An antibody against Virulence activator alpha from Micromonospora pisi faces a mixed chemical problem. The site is largely helical, with glutamates lying among small alanines and bulky nonpolar side chains. A binder has to cover the greasy surface without stripping water from charges it cannot pair.

The target sequence: MNSADPQRMAAVYRSLAEQAAATLTAFEEELDWMRAEGYDDTTHPKFGNYAVLRFGVESQRVMREWTSWLASRL

The starting antibody Fv: VH: EVQLVESGGGLVQPGGSLRLSCAASGFTFSNYAIHWVRQAPGKGLEWVARILIIFGSPRYADSVKGRFTISADTSKNTAYLQMNSLRAEDTAVYYCAKSAIFYGYIIMDVWGQGTLVTVSS VL: DIQMTQSPSSLSASVGDRVTITCRASQDIYANGRNYLAWYQQKPGKAPKLLIYWADNLESGVPSRFSGSGSGTDFTLTISSLQPEDFATYYCQQYRSVPWTFGQGTKVEIK

Numbering runs sequentially along each chain. Binder residues are labelled heavy or light, and all others belong to the target. Every structure and every effect on binding here is a computed prediction, not a measurement.

At the start, heavy CDR-H2 surrounds Glu30 and reaches Trp33 and a nonpolar patch around Phe27. CDR-H3 lies along the helix from Gln19 to Phe27. Light CDR-L1 meets Glu18 through Thr25, and light Arg96 pairs with Glu29.

## Trial 1: Heavy 50 and 57, light 36

Heavy R50P/S57Y with light Y36T is predicted to diminish binding sharply. In the starting design, heavy Arg50 forms a salt bridge with Glu30, heavy Ser57 hydrogen-bonds to it, and light Tyr36 grazes Ala22. The variant cannot be placed reliably. Disturbing the partners of Glu30 is a plausible cause, though the substitutions cannot be separated.

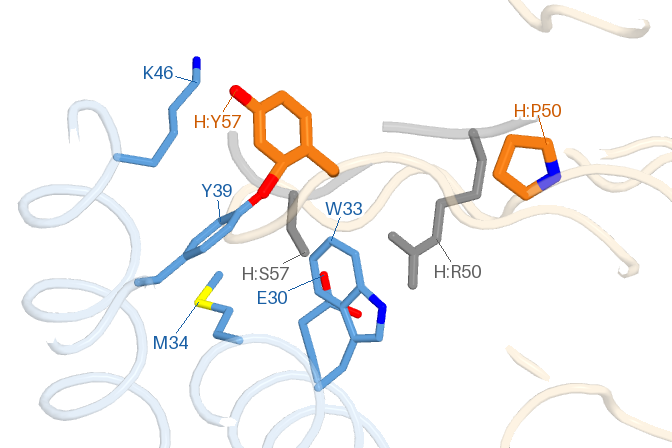
Heavy R50P/S57Y near Glu30, Trp33 and Met34, with old side chains gray, new ones orange and target residues blue. The close-ups each come from a single predicted structure, whose polar contacts are dashed; a bond that most other predictions lack is treated as absent in the text.

## Trial 2: Histidine at heavy 50

With heavy R50H alone, predicted affinity falls, and the binding geometry becomes uncertain. Histidine is shorter than arginine and mostly neutral, so it probably cannot replace the salt bridge to Glu30.

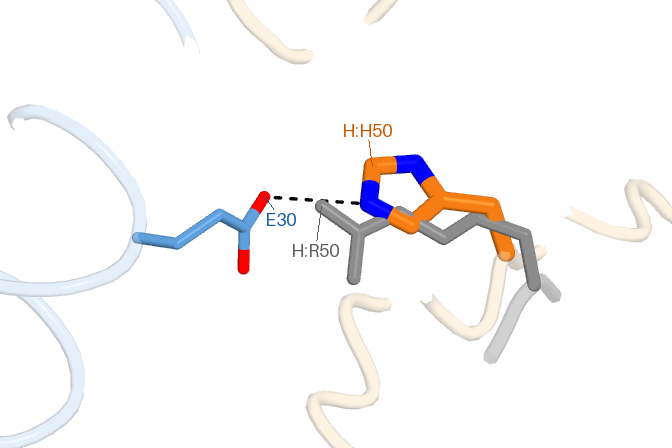
Heavy R50H beside Glu30.

## Trial 3: Histidine at heavy 55

Heavy F55H makes the modelled interaction much weaker. Heavy Phe55 nestles against Phe27, Val52 and Leu53, with a backbone hydrogen bond to Asn49. No dependable structure emerges for the variant, but a smaller, polar ring is likely a poor match for this greasy patch.

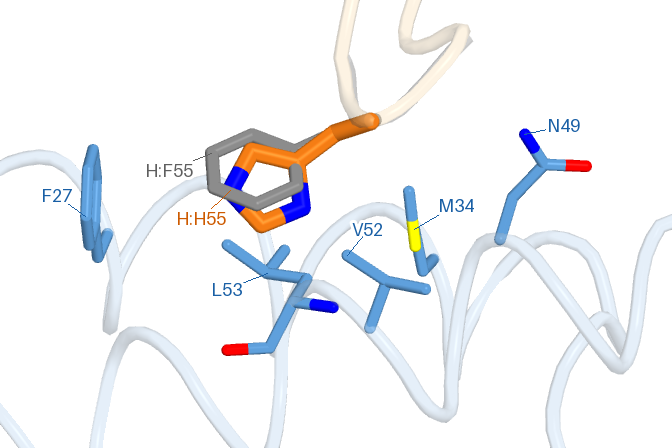
Heavy F55H, laid onto the earlier design's pose, among Phe27, Val52 and Leu53.

## Trial 4: Heavy 103 and 107

Heavy Y103G/I107P is predicted to boost binding, and the variant becomes the current lead. Heavy Tyr103 rested against Gln19, whereas glycine only brushes Gln19 and Thr23. Heavy 107 has no lasting target contact in either form. The contacts do not explain the gain, although glycine's freedom and proline's rigidity could together favor a better loop shape.

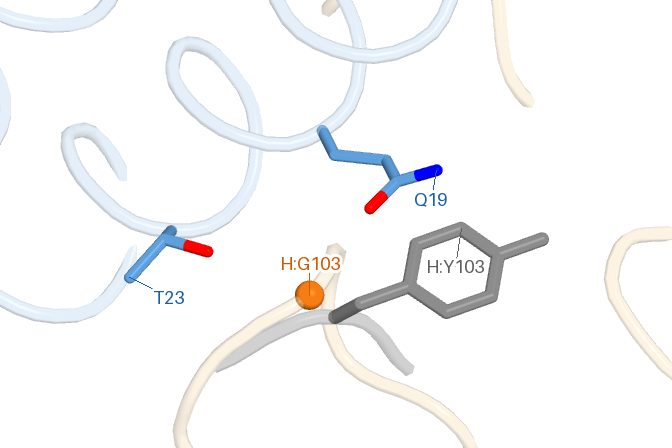
Heavy Y103G near Gln19 and Thr23.

## Trial 5: Heavy 55 and 102

Predicted affinity falls steeply with heavy F55M/F102V. Both phenylalanines contact Phe27 in the current lead, and without them the complex has no trustworthy arrangement. Methionine and valine are still nonpolar, which suggests that size or ring shape matters at one or both positions.

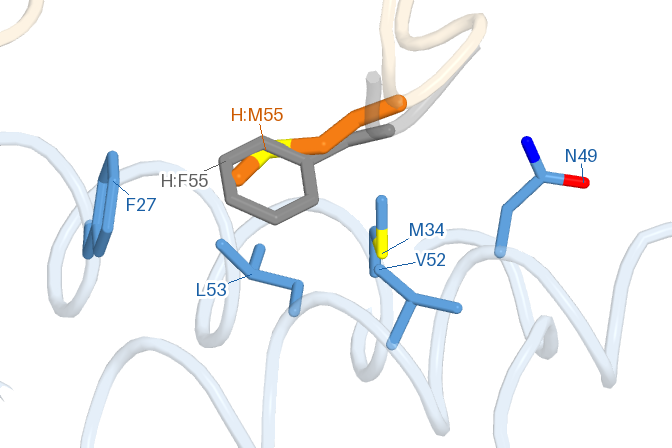
Heavy F55M with Phe27, Val52 and Leu53.

## Trial 6: Heavy 55 and 105

The modelled interaction gets far weaker with heavy F55W/Y105D, and its geometry is unresolved. Tryptophan may be too large for the patch that heavy Phe55 occupies. Aspartate, meanwhile, puts a charge where heavy Tyr105 covered nonpolar Ala26, on an already acidic helix. Either could be responsible.

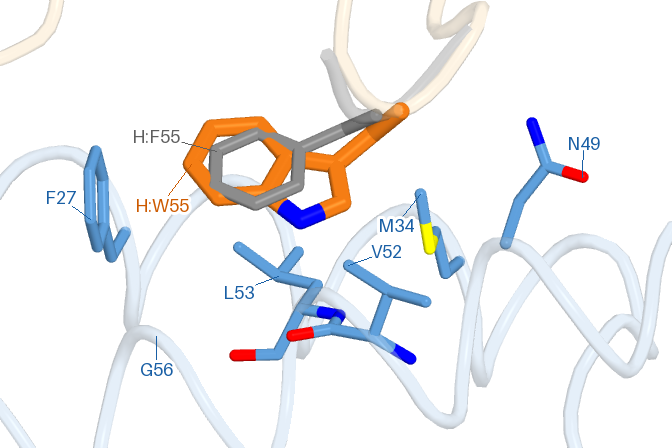
Heavy F55W near Phe27, Val52, Leu53 and Gly56.

## Trial 7: Heavy 52 and 55

Heavy L52I/F55W is predicted to diminish binding, again without a reliable structure. Heavy Leu52 leans on Glu30, and isoleucine moves its branch closer to the backbone. Tryptophan at heavy 55 is common to this trial and the previous one, making it a suspect, though it is never tested alone.

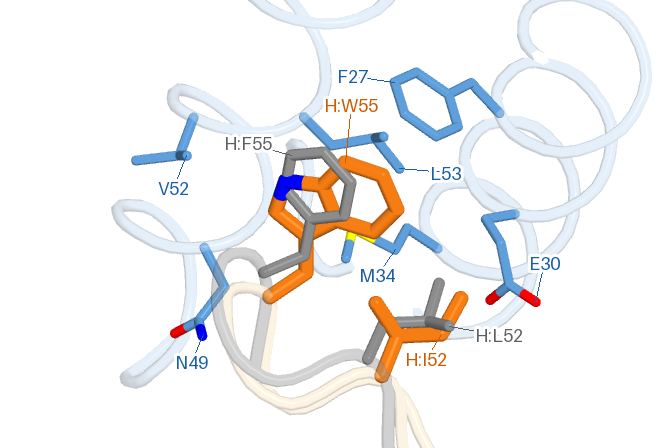
Heavy L52I/F55W near Phe27, Glu30, Val52 and Leu53.

## Trial 8: Heavy 105 and light 31

With heavy Y105M and light A31L, predicted affinity rises, and both join the current lead. Methionine keeps the contact that tyrosine made with Ala26. Light Ala31 had no persistent contact, but leucine reaches Thr25. The extra nonpolar coverage may help, though the credit belongs to the pair.

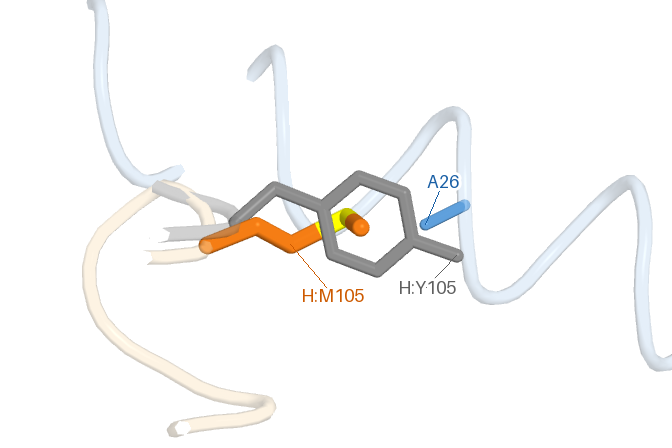
Heavy Y105M beside Ala26.

## Trial 9: Heavy 57 and 103

Heavy S57T/G103F weakens the modelled interaction greatly. Threonine keeps serine's hydrogen bond to Glu30 but now presses against Trp33 and Met34. Phenylalanine retains the backbone hydrogen bond to Thr23 that heavy Gly103 makes in the current lead. These contacts do not account for the loss; added bulk may strain either loop.

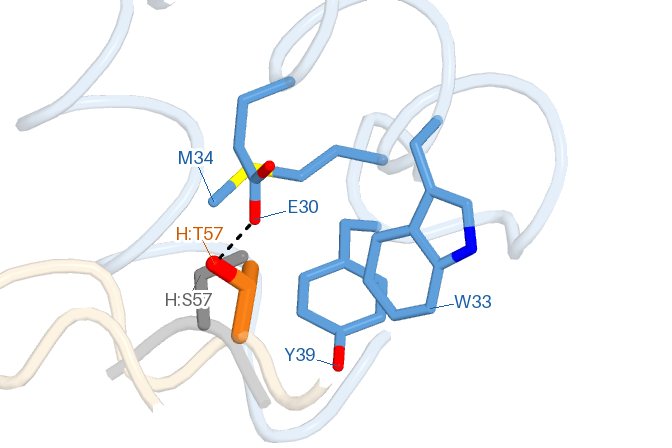
Heavy S57T near Glu30, Trp33 and Met34.

## Trial 10: Lysine at heavy 58

Predicted affinity falls with heavy P58K. Heavy Pro58 sits against Trp33, while lysine hardly reaches it. Proline's ring likely offers the indole a compact nonpolar surface and steadies the loop, neither of which a flexible, charged chain does well.

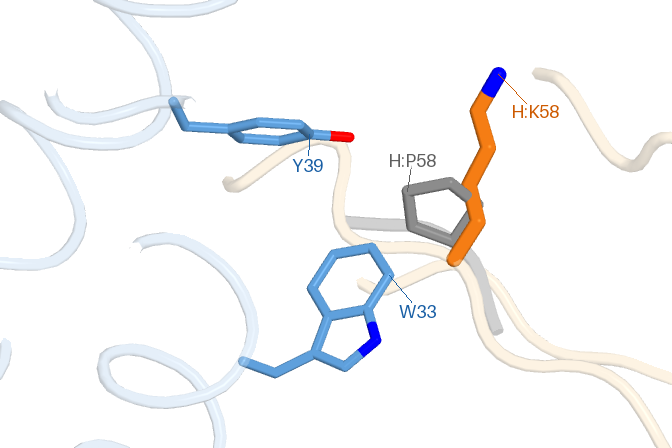
Heavy P58K near Trp33 and Tyr39.

## Trial 11: Heavy 50 and light 31

Heavy R50T with light L31M is predicted to diminish binding severely, leaving the placement of the antibody in doubt. Threonine cannot form the salt bridge that heavy Arg50 makes with Glu30, and methionine replaces the leucine touching Thr25. Trial 2 points toward the missing arginine, but the methionine may contribute.

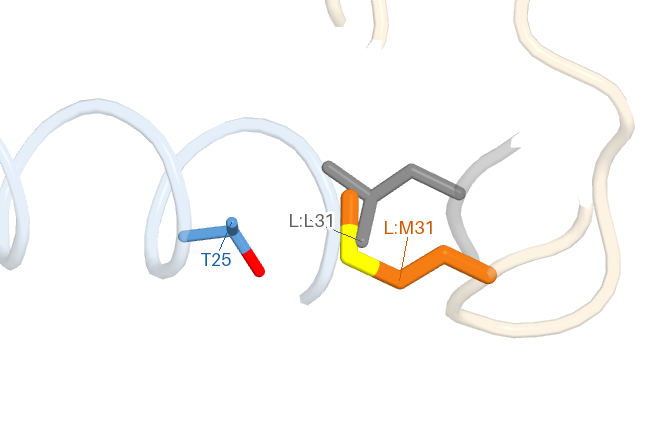
Light L31M beside Thr25.

## Trial 12: Heavy 59 and light 36

The modelled interaction gets much weaker with heavy R59K and light Y36E. Lysine preserves the salt bridge to Glu30 but loses arginine's contact with Trp33, perhaps because it lacks a flat guanidinium group. Glutamate gives up the faint contact of light Tyr36 with Ala22 and adds negative charge facing an acidic target. A new contact between light Trp54 and Gln19 does not compensate.

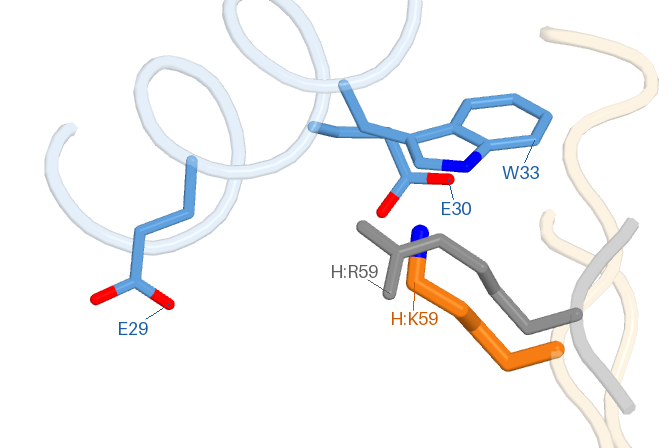
Heavy R59K with Glu29, Glu30 and Trp33.

## Trial 13: Leucine at light 32

Light N32L is predicted to boost binding and becomes part of the current lead. Asparagine touched Ala21 and hydrogen-bonded to its backbone and to Thr25. Leucine keeps only the nonpolar contact with Ala21, while heavy Phe55 gains a contact with Gly56. Those hydrogen bonds may have barely repaid the cost of shedding water, leaving a nonpolar side chain the better fit.

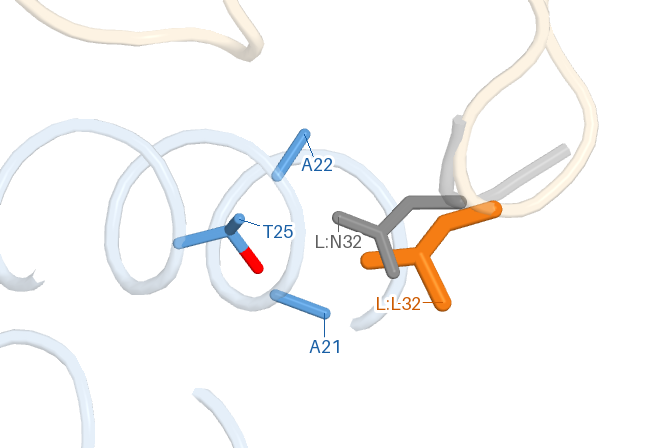
Light N32L near Ala21, Ala22 and Thr25.

## Trial 14: Heavy 101 and 102

Heavy I101L/F102Q lowers predicted affinity. Both original residues lie against Phe27, and neither replacement does. Leucine instead makes a backbone hydrogen bond to Thr23, which glutamine only skims. Heavy Phe55 also loses Gly56. Uncovering Phe27 seems the likeliest cost.

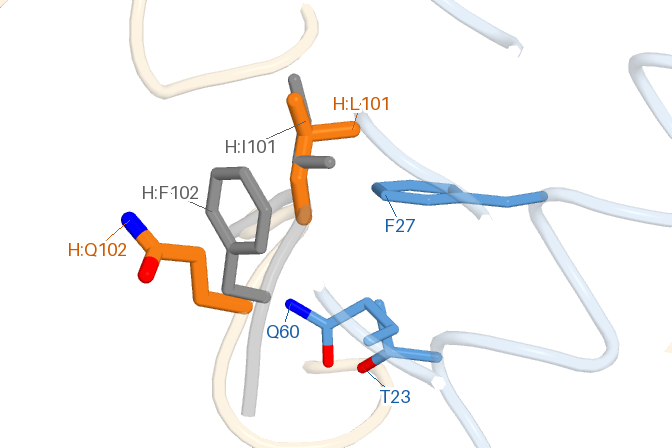
Heavy I101L/F102Q near Thr23, Phe27 and Gln60.

## Trial 15: Light 32, 34 and 100

The modelled interaction gets stronger with light L32V/R34K/W100R, and all three enter the current lead. Valine touches Glu18 as well as Ala21, and light Leu31 extends to Ala22. Light Arg34, by now only grazing Ser15 and Gln19, becomes a lysine with no steady contact. Light 100 has none before or after. A closer CDR-L1 fit or the added positive charge could explain the gain.

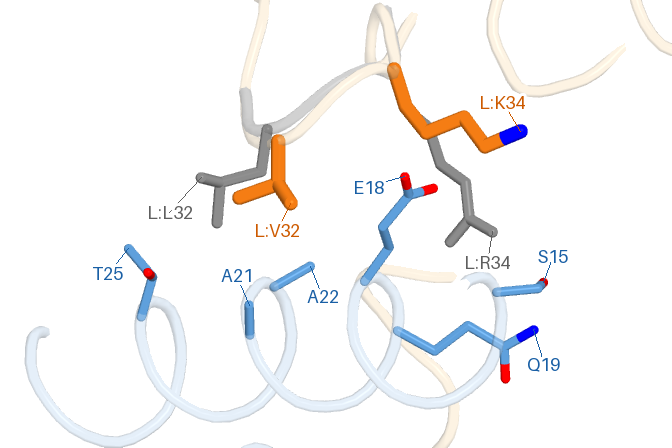
Light L32V/R34K near Ser15, Glu18, Gln19 and Ala21.

## Trial 16: Heavy 102 and light 32

Predicted affinity drops sharply with heavy F102W and light V32L. Tryptophan keeps Phe27 and adds Gln60, but heavy Ile101 loses Phe27 and heavy Gly104 loses its backbone hydrogen bond with Gln19. Leucine holds Ala21 but gives up Glu18, and light Leu31 leaves Ala22. The larger side chains may push their neighbors off the helix.

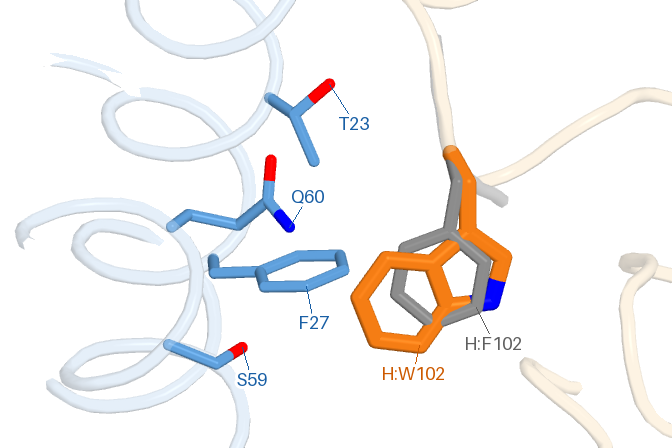
Heavy F102W near Thr23, Phe27 and Gln60.

## Trial 17: Heavy 57 and light 32

Heavy S57N with light V32W is predicted to diminish binding greatly. Asparagine still hydrogen-bonds to Glu30 and, like threonine in trial 9, meets Trp33 and Met34. Tryptophan adds Ala22 to valine's contacts. However, heavy Pro58 loses Trp33 and heavy Arg59 no longer lies snugly against Glu30, suggesting that the new bulk displaces CDR-H2.

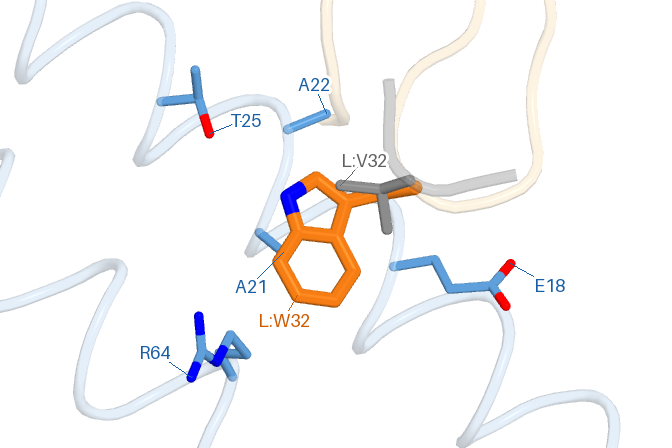
Light V32W near Glu18, Ala21 and Ala22.

## Trial 18: Heavy 56 and 105

Heavy G56T/M105V makes the modelled interaction far weaker. Threonine forms a backbone hydrogen bond to Asn49, which glycine only brushed, but valine makes just glancing contact with Ala22, Thr23 and Ala26, where methionine covered Ala26. Heavy Pro58 and Arg59 lose the same contacts as in trial 17, and light Leu31 loses Ala22. Valine may be too short, or threonine may distort the loop.

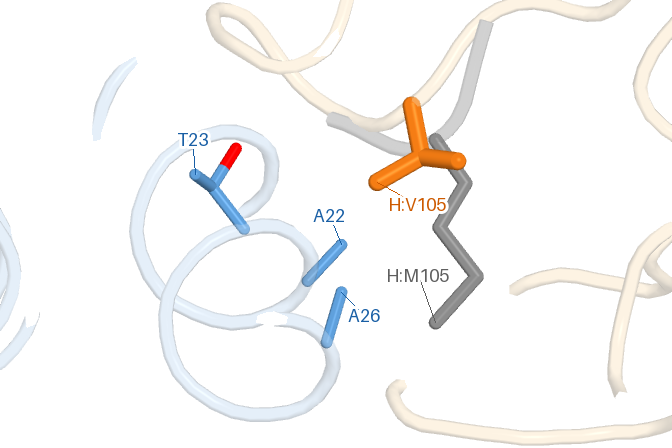
Heavy M105V near Ala22, Thr23 and Ala26.

## What the target wants

The best design is the lead from trial 15, carrying heavy Y103G/Y105M/I107P and light A31L/N32V/R34K/W100R. Its interface is modelled with confidence, and its predicted binding is far stronger than that of the starting design.

Its sequence: VH: EVQLVESGGGLVQPGGSLRLSCAASGFTFSNYAIHWVRQAPGKGLEWVARILIIFGSPRYADSVKGRFTISADTSKNTAYLQMNSLRAEDTAVYYCAKSAIFGGMIPMDVWGQGTLVTVSS VL: DIQMTQSPSSLSASVGDRVTITCRASQDIYLVGKNYLAWYQQKPGKAPKLLIYWADNLESGVPSRFSGSGSGTDFTLTISSLQPEDFATYYCQQYRSVPRTFGQGTKVEIK

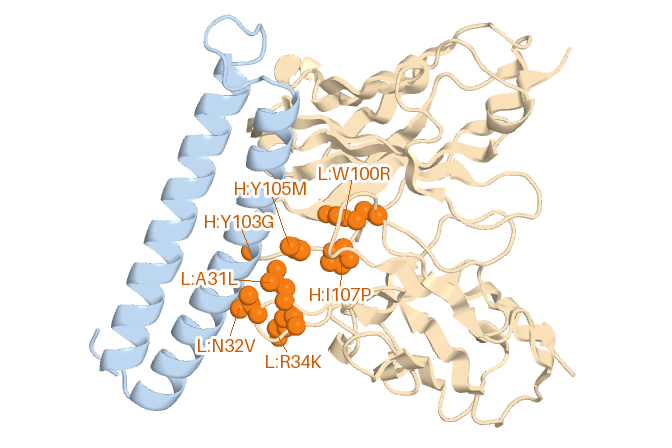
The final complex, with the target pale blue, the binder pale orange and side chains that differ from the start as orange spheres.

The predictions favor pairing the target's acids: heavy Arg50, Arg59 and a small Ser57 around Glu30, with light Arg96 (never varied) at Glu29. They favor heavy Pro58 against Trp33, and heavy Phe55, Ile101 and Phe102 clustered on Phe27, with heavy Phe55 also covering Val52 and Leu53.

Along the alanine-rich helix, they favor moderate aliphatic side chains: heavy Met105 over Ala26, light Leu31 over Ala22 and Thr25, and valine or leucine at light 32 against Ala21. Heavy Gly103 and Gly104 supply backbone hydrogen bonds to Thr23, with the latter also reaching Gln19.

The predictions argue against removing heavy Arg50 or Pro58, or putting polar residues against Phe27. With less certainty, since these substitutions came in combinations, they also disfavor new acids, extra bulk at heavy 56, 57 or 103, and tryptophan at heavy 55, heavy 102 or light 32.